# Antibody mutations against a DUF2283 domain-containing protein

Target sequence: MEGLKNLVVEDLSKLWIEYDRNTDTLYINFGEGEPDESVLIGDNVIANIREGRLISIIVTDFSRLAGL

Starting antibody Fv, numbered sequentially along each chain: VH: EVQLVQSGAEVKKPGSSVKVSCKASGYTSGYPTINWVRQAPGQGLEWMGEITIGPGSKFYAQKFQGRVTITADKSTSTAYMELSSLRSEDTAVYYCARNGDTPDARRSMAYWGQGTTVTVSS VL: DIQMTQSPSSLSASVGDRVTITCRISENIDNELAWYQQKPGKAPKLLIYAADNLEDGVPSRFSGSGSGTDFTLTISSLQPEDFATYYCQHTKKIFATFGQGTKLEIK

This is the structural model for those sequences.
Amino acid sequence: MEGLKNLVVEDLSKLWIEYDRNTDTLYINFGEGEPDESVLIGDNVIANIREGRLISIIVTDFSRLAGL
Amino acid sequence: EVQLVQSGAEVKKPGSSVKVSCKASGYTSGYPTINWVRQAPGQGLEWMGEITIGPGSKFYAQKFQGRVTITADKSTSTAYMELSSLRSEDTAVYYCARNGDTPDARRSMAYWGQGTTVTVSS
Amino acid sequence: DIQMTQSPSSLSASVGDRVTITCRISENIDNELAWYQQKPGKAPKLLIYAADNLEDGVPSRFSGSGSGTDFTLTISSLQPEDFATYYCQHTKKIFATFGQGTKLEIK
Repeated sequence: MEGLKNLVVEDLSKLWIEYDRNTDTLYINFGEGEPDESVLIGDNVIANIREGRLISIIVTDFSRLAGL
Repeated sequence: EVQLVQSGAEVKKPGSSVKVSCKASGYTSGYPTINWVRQAPGQGLEWMGEITIGPGSKFYAQKFQGRVTITADKSTSTAYMELSSLRSEDTAVYYCARNGDTPDARRSMAYWGQGTTVTVSS
Repeated sequence: DIQMTQSPSSLSASVGDRVTITCRISENIDNELAWYQQKPGKAPKLLIYAADNLEDGVPSRFSGSGSGTDFTLTISSLQPEDFATYYCQHTKKIFATFGQGTKLEIK
């Protein structure tokens, strides 16, 4: 998780979580706007960043990763 | 019926930029991922990058990092690929392609645009 | 970095022949491989996903097999419309990679 170590979270009051069953993907959202950078951490975790702030985390293959 | 319609052919000079659009329709549930794949004359398929419409996640092949910019407009379900500092070897057909509709097809390219021919010549 | 190698690079065959095309991957990708057909002047068409799942509308003479690092596309009885270029693609990771292609020509 080194890619997330120094990032400022956009806004914790805007936290919402969504799971897409069709793609088996978990979305953890902290903010608004379009990311200007996306970082892949390992094979399955995406950090979306806008102006140095973390706006979402996406976990692909979620059911297998979570042991479900 | 998923459809991807791309913008028309372009003729460009070296050193300029090109921006190709890909409008997706026939939406199903979830967030579509649009891939950009190019093919130079007589050559194979070359993945350039992707964007997921909705969250806006974007990734680029290392070869194109710094020259390619992929964006999307959620309101029109349209993805864009811009390639800058064009060279003659960038002459190719540029395709957009969307993922399949099931978990095991989510990284397959089930739906393809018609292709956009970009010719770079002086 | 996942490397993908198709064999053969080109192949001549007659209508009615059984054809096999292989794709070898530099690391274990489980069953996460797709096959595409492309005819001149046209976009690629998805044939097989997840190694052995036939995409809707693809004729049953096409089949896929394999897992891990070695995969095969088989056409059981070649038809005139099957002369095309075939590509494999891994679907294991986000950074997609295609094989170099196999051109299937009329003998």

All structures and mutation effects here come from computational prediction, not measurement.

## Heavy-chain G56F, S57H and D101V

What do larger side chains in CDR-H2 and a lost charge in CDR-H3 bring? They are expected to hurt greatly. S57 originally hydrogen-bonds to target N48, while G56 grazes target E34, P35 and S38. The mutant has no reliable pose, so crowding is only a guess.

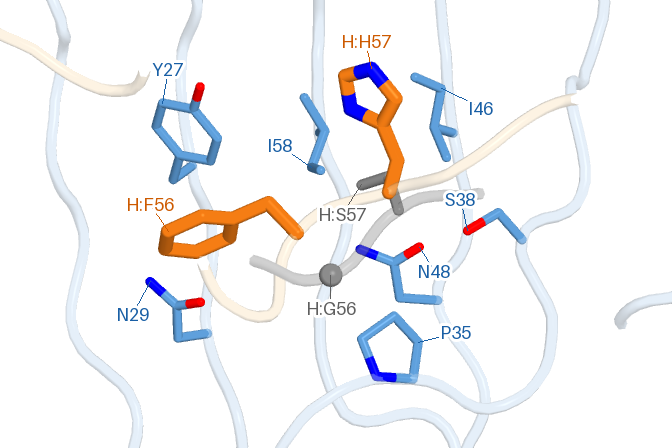
Heavy-chain S57H and G56F near target P35, S38 and N48, with old side chains gray, new ones orange and target residues blue. Here and below, any dashes link polar atoms that lie close in one sampled model; some don't hold up in repeat predictions, and the text doesn't count them.

## Heavy-chain P55R, G56S and S57A

Can CDR-H2 take arginine and two small replacements? The predicted loss is large, with no dependable pose. The mutations put a charge where P55 rests on target Y27 and I58, and remove the hydroxyl that bonds to target N48.

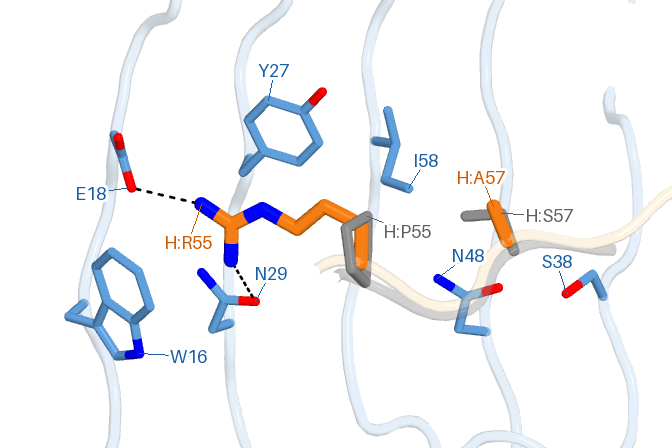
Heavy-chain P55R and S57A near target Y27, N48 and I58.

## Heavy-chain P103A and R106Y

What if CDR-H3 gives up proline and arginine? This is expected to help, and becomes the baseline. Unlike proline, A103 has a backbone NH, which may explain its new backbone hydrogen bond with target N22. Y106 forfeits a salt bridge to target D61 but lies against target T23 and T60. Either mutation could be responsible.

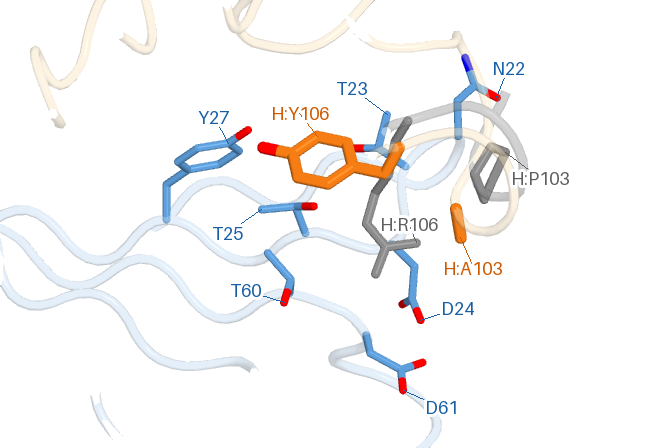
Heavy-chain P103A and R106Y near target N22, T23, T60 and D61.

## Heavy-chain G56S, S57A, T102N and A103P

How do small substitutions fare with proline restored? A far weaker binder is expected, and no convincing pose emerges. S57 and A103 both supply baseline hydrogen bonds, while G56 and T102 only skim the target.

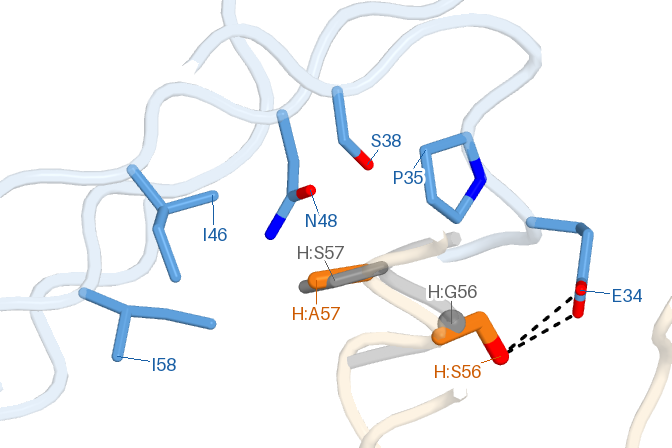
Heavy-chain S57A and G56S near target P35, S38 and N48.

## Heavy-chain S57T, F59W and G100A, light-chain F95L

Are similar side chains interchangeable? Together they are expected to hurt. T57 still bonds to target N48, and W59 covers the same patch as phenylalanine. However, A100 and L95 lose faint contacts, and heavy-chain K58 loses its backbone bond to target S38, suggesting a shifted fit.

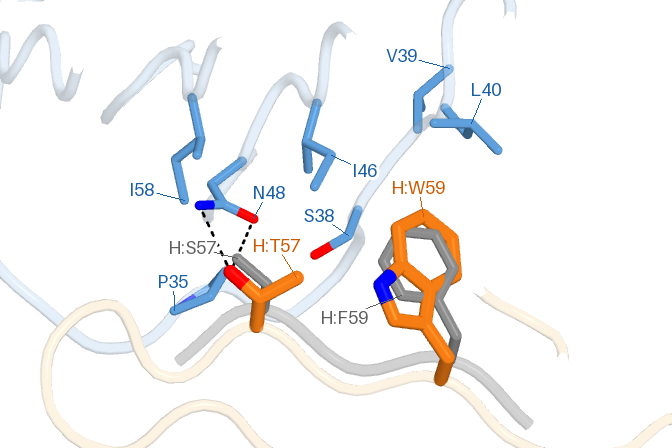
Heavy-chain F59W and S57T near target S38, L40, I46 and N48.

## Heavy-chain S57N and F59H, light-chain I94L

Does a more polar CDR-H2 suit the target alongside leucine in CDR-L3? The result is a large predicted loss. N57 misses the bond to target N48. H59 keeps target S38 but leaves V39, L40 and I46, a greasy patch that probably prefers phenylalanine. L94 retains isoleucine's contacts.

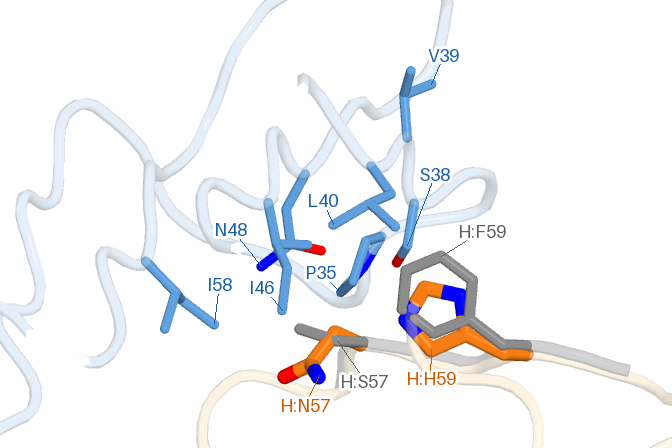
Heavy-chain S57N and F59H near target V39, L40, I46 and N48.

## Heavy-chain Y31H and P55I

What about changing both residues that lean on target Y27? A weaker binder is expected. H31 keeps the hydrogen bond to target E18 but no longer packs against it, while I55 preserves proline's contacts. Heavy-chain S29 also loses its bond to target D20.

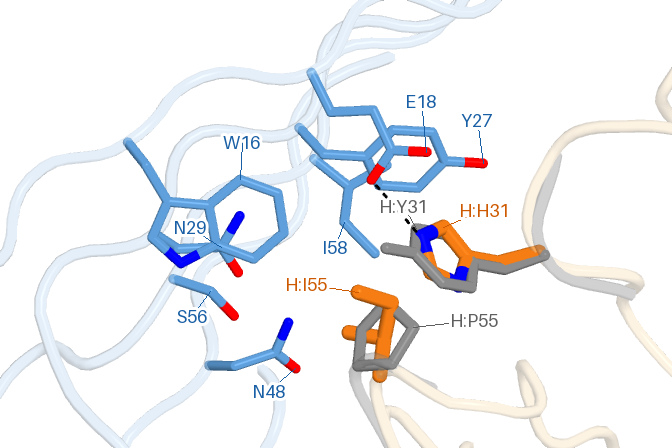
Heavy-chain P55I and Y31H near target E18, Y27 and I58.

## Heavy-chain G30T, F59M and A103L

Do two larger residues and a flexible methionine fit? They bring a predicted loss. T30 lacks glycine's backbone bond to target D20, M59 loses target V39, and L103 shifts from target T23 to D24. Salt bridges form to target D43 and D61, apparently without compensating.

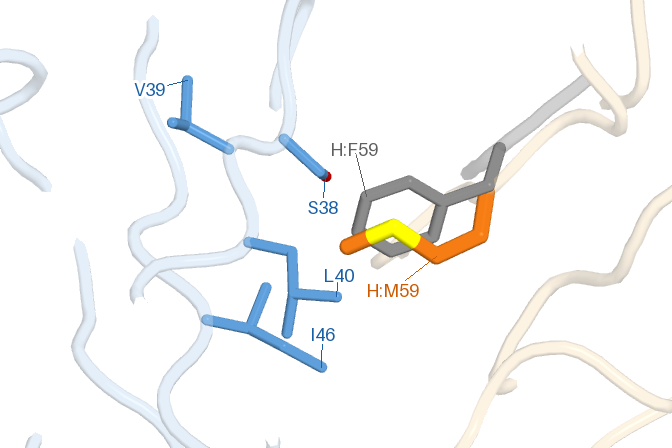
Heavy-chain F59M near target S38, V39, L40 and I46.

## Heavy-chain S57A and A103P

How does this pair behave without G56S and T102N? It is expected to hurt, though less than all four together. The hydrogen bonds to target N48 and N22 disappear. The milder outcome implicates G56S or T102N in the earlier collapse.

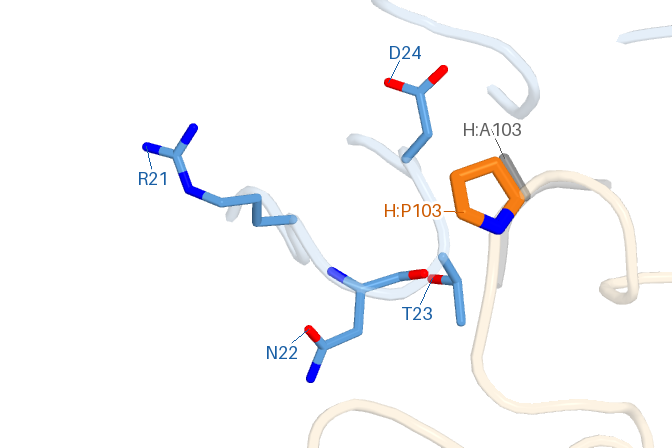
Heavy-chain A103P near target N22, T23 and D24.

## Heavy-chain F59Y and Y106H, light-chain I94V

What follows from adding a hydroxyl and shrinking two side chains? Binding is expected to be much weaker. Y59 loses target V39 and L40, V94 loses target I46, and H106 no longer sits steadily on target T23 and T60. Thinner packing is a plausible cause.

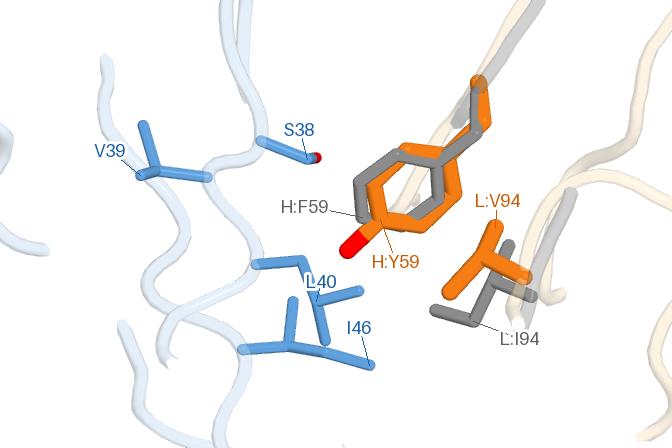
Heavy-chain F59Y and light-chain I94V near target V39, L40 and I46.

## Heavy-chain G30A, P55I, S57D and A103P

Can these three loops change together? They are expected to hurt badly. A30 and I55 keep their predecessors' contacts, but P103 loses the backbone bond to target N22. D57 loses target N48 and puts a charge against target I58, which is probably costly.

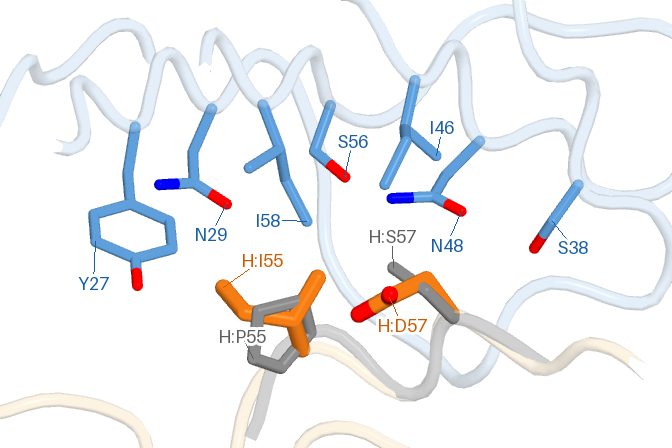
Heavy-chain P55I and S57D near target Y27, N48 and I58.

## Heavy-chain P55I and K58R, light-chain E32K

What happens when isoleucine accompanies two basic substitutions? A predicted gain makes this the baseline. I55 still rests on target Y27 and I58, while R58 adds a salt bridge to target E34. K32 brushes target D61, and light-chain K92 and K93 settle against target D43. Charge complementarity may contribute, though no mutation is isolated.

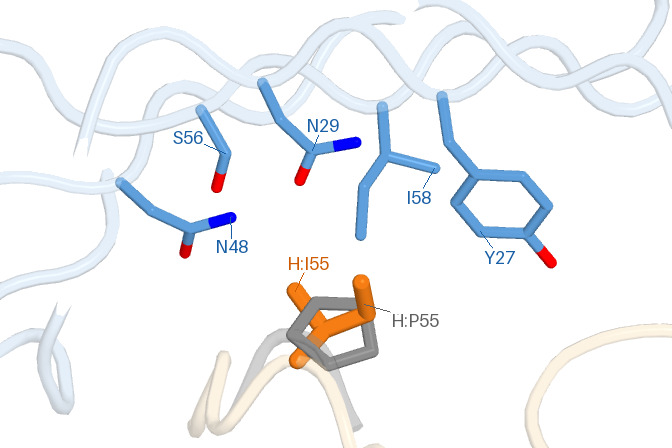
Heavy-chain P55I near target Y27 and I58.

## Heavy-chain Y27N and S57W

Can CDR-H1 shed an aromatic ring while CDR-H2 gains one? A much weaker binder is expected. W57 packs against target I46 and I58, which serine only grazes in this baseline. But N27 loses tyrosine's bond to target N22, and heavy-chain S29 loses its bonds to target D20 and N22.

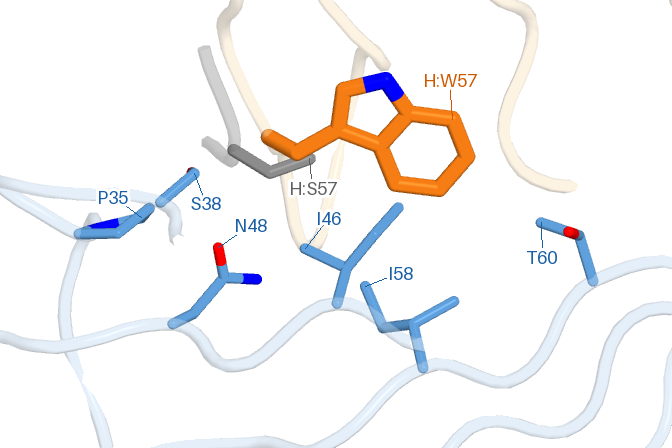
Heavy-chain S57W near target I46, N48 and I58.

## Heavy-chain G56Y and S57F

Is there room for adjacent rings in CDR-H2? The predicted loss is large, with no trustworthy pose. Every trial replacing G56 ends this way, hinting that the loop needs glycine's size or flexibility, although other mutations always accompany it.

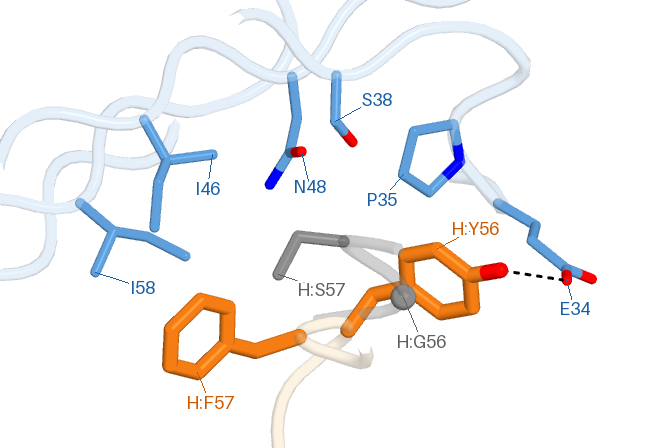
Heavy-chain S57F and G56Y near target E34, P35 and N48.

## Heavy-chain Y31H, T33V, I55Y and M109F

How does tyrosine at 55 fare with these three mutations? The set is expected to help and becomes the baseline. Y55 keeps target Y27 and I58, adds packing against N29 and S56, and hydrogen-bonds to E18 and N29. Its ring and hydroxyl seem suited to this partly polar surface. H31 still bonds to target E18, and heavy-chain S57 regains target N48. V33 and F109 make no steady contact but could act indirectly.

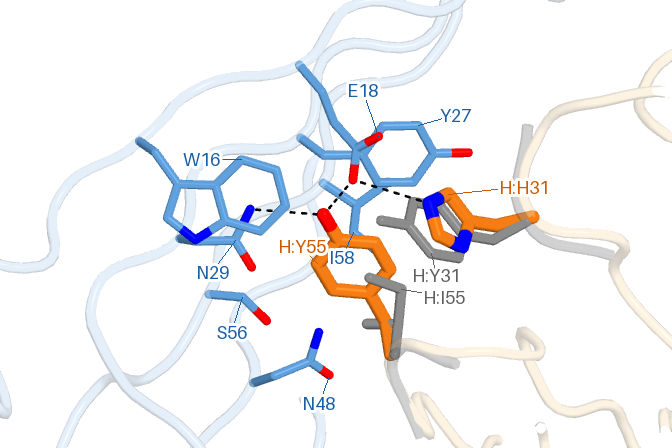
Heavy-chain I55Y and Y31H near target E18, Y27, N29 and I58.

## Heavy-chain S57G and F59L, light-chain F95Y

What comes of trimming CDR-H2 and adding a hydroxyl in CDR-L3? It is expected to hurt greatly. G57 cannot supply serine's bond to target N48, and L59 loses target S38 and V39. Y95 stays on target L40, so the CDR-H2 mutations are likelier causes.

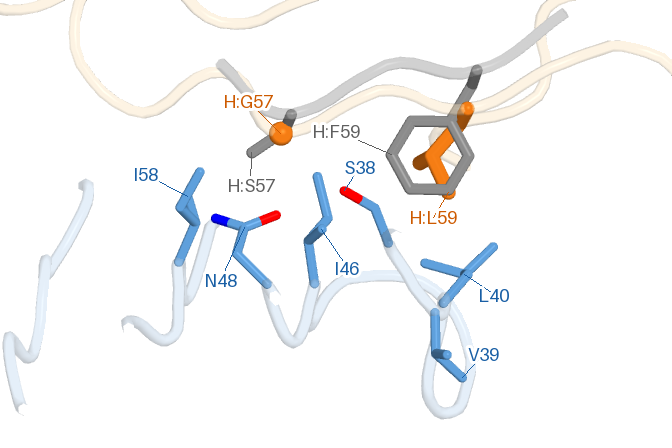
Heavy-chain F59L and S57G near target S38, V39 and N48.

## The resulting design

The best design carries heavy-chain Y31H, T33V, P55Y, K58R, P103A, R106Y and M109F, plus light-chain E32K. It is expected to be a far stronger binder than the start.

Final sequence: VH: EVQLVQSGAEVKKPGSSVKVSCKASGYTSGHPVINWVRQAPGQGLEWMGEITIGYGSRFYAQKFQGRVTITADKSTSTAYMELSSLRSEDTAVYYCARNGDTADAYRSFAYWGQGTTVTVSS VL: DIQMTQSPSSLSASVGDRVTITCRISENIDNKLAWYQQKPGKAPKLLIYAADNLEDGVPSRFSGSGSGTDFTLTISSLQPEDFATYYCQHTKKIFATFGQGTKLEIK

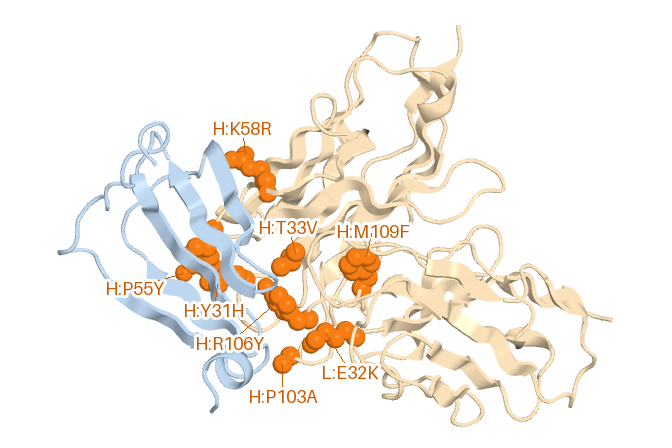
The final complex, with the target pale blue, the binder pale orange and side chains that differ from the start as orange spheres.

## What this target wants from a binder

The predictions favor hydrophobic cover of target L40 and I46, supplied by heavy-chain F59 and light-chain I94, with light-chain F95 also on L40. Around target E18, Y27 and N29, they favor rings that can hydrogen-bond, as heavy-chain Y55 and H31 do. Target N48 appears to suit the small hydroxyl side chain of heavy-chain S57.

In CDR-H3, the favored arrangement pairs A103's backbone with target N22, lays Y106 against target T23 and T60, and lets R107 bond to target T60 and D43. Nearby, light-chain K32 pairs with target D61, and heavy-chain D104 with target R64.

The predictions discourage replacing heavy-chain G56, S57 or F59, or restoring proline at 103. Because mutations always come in groups, these preferences remain inferences.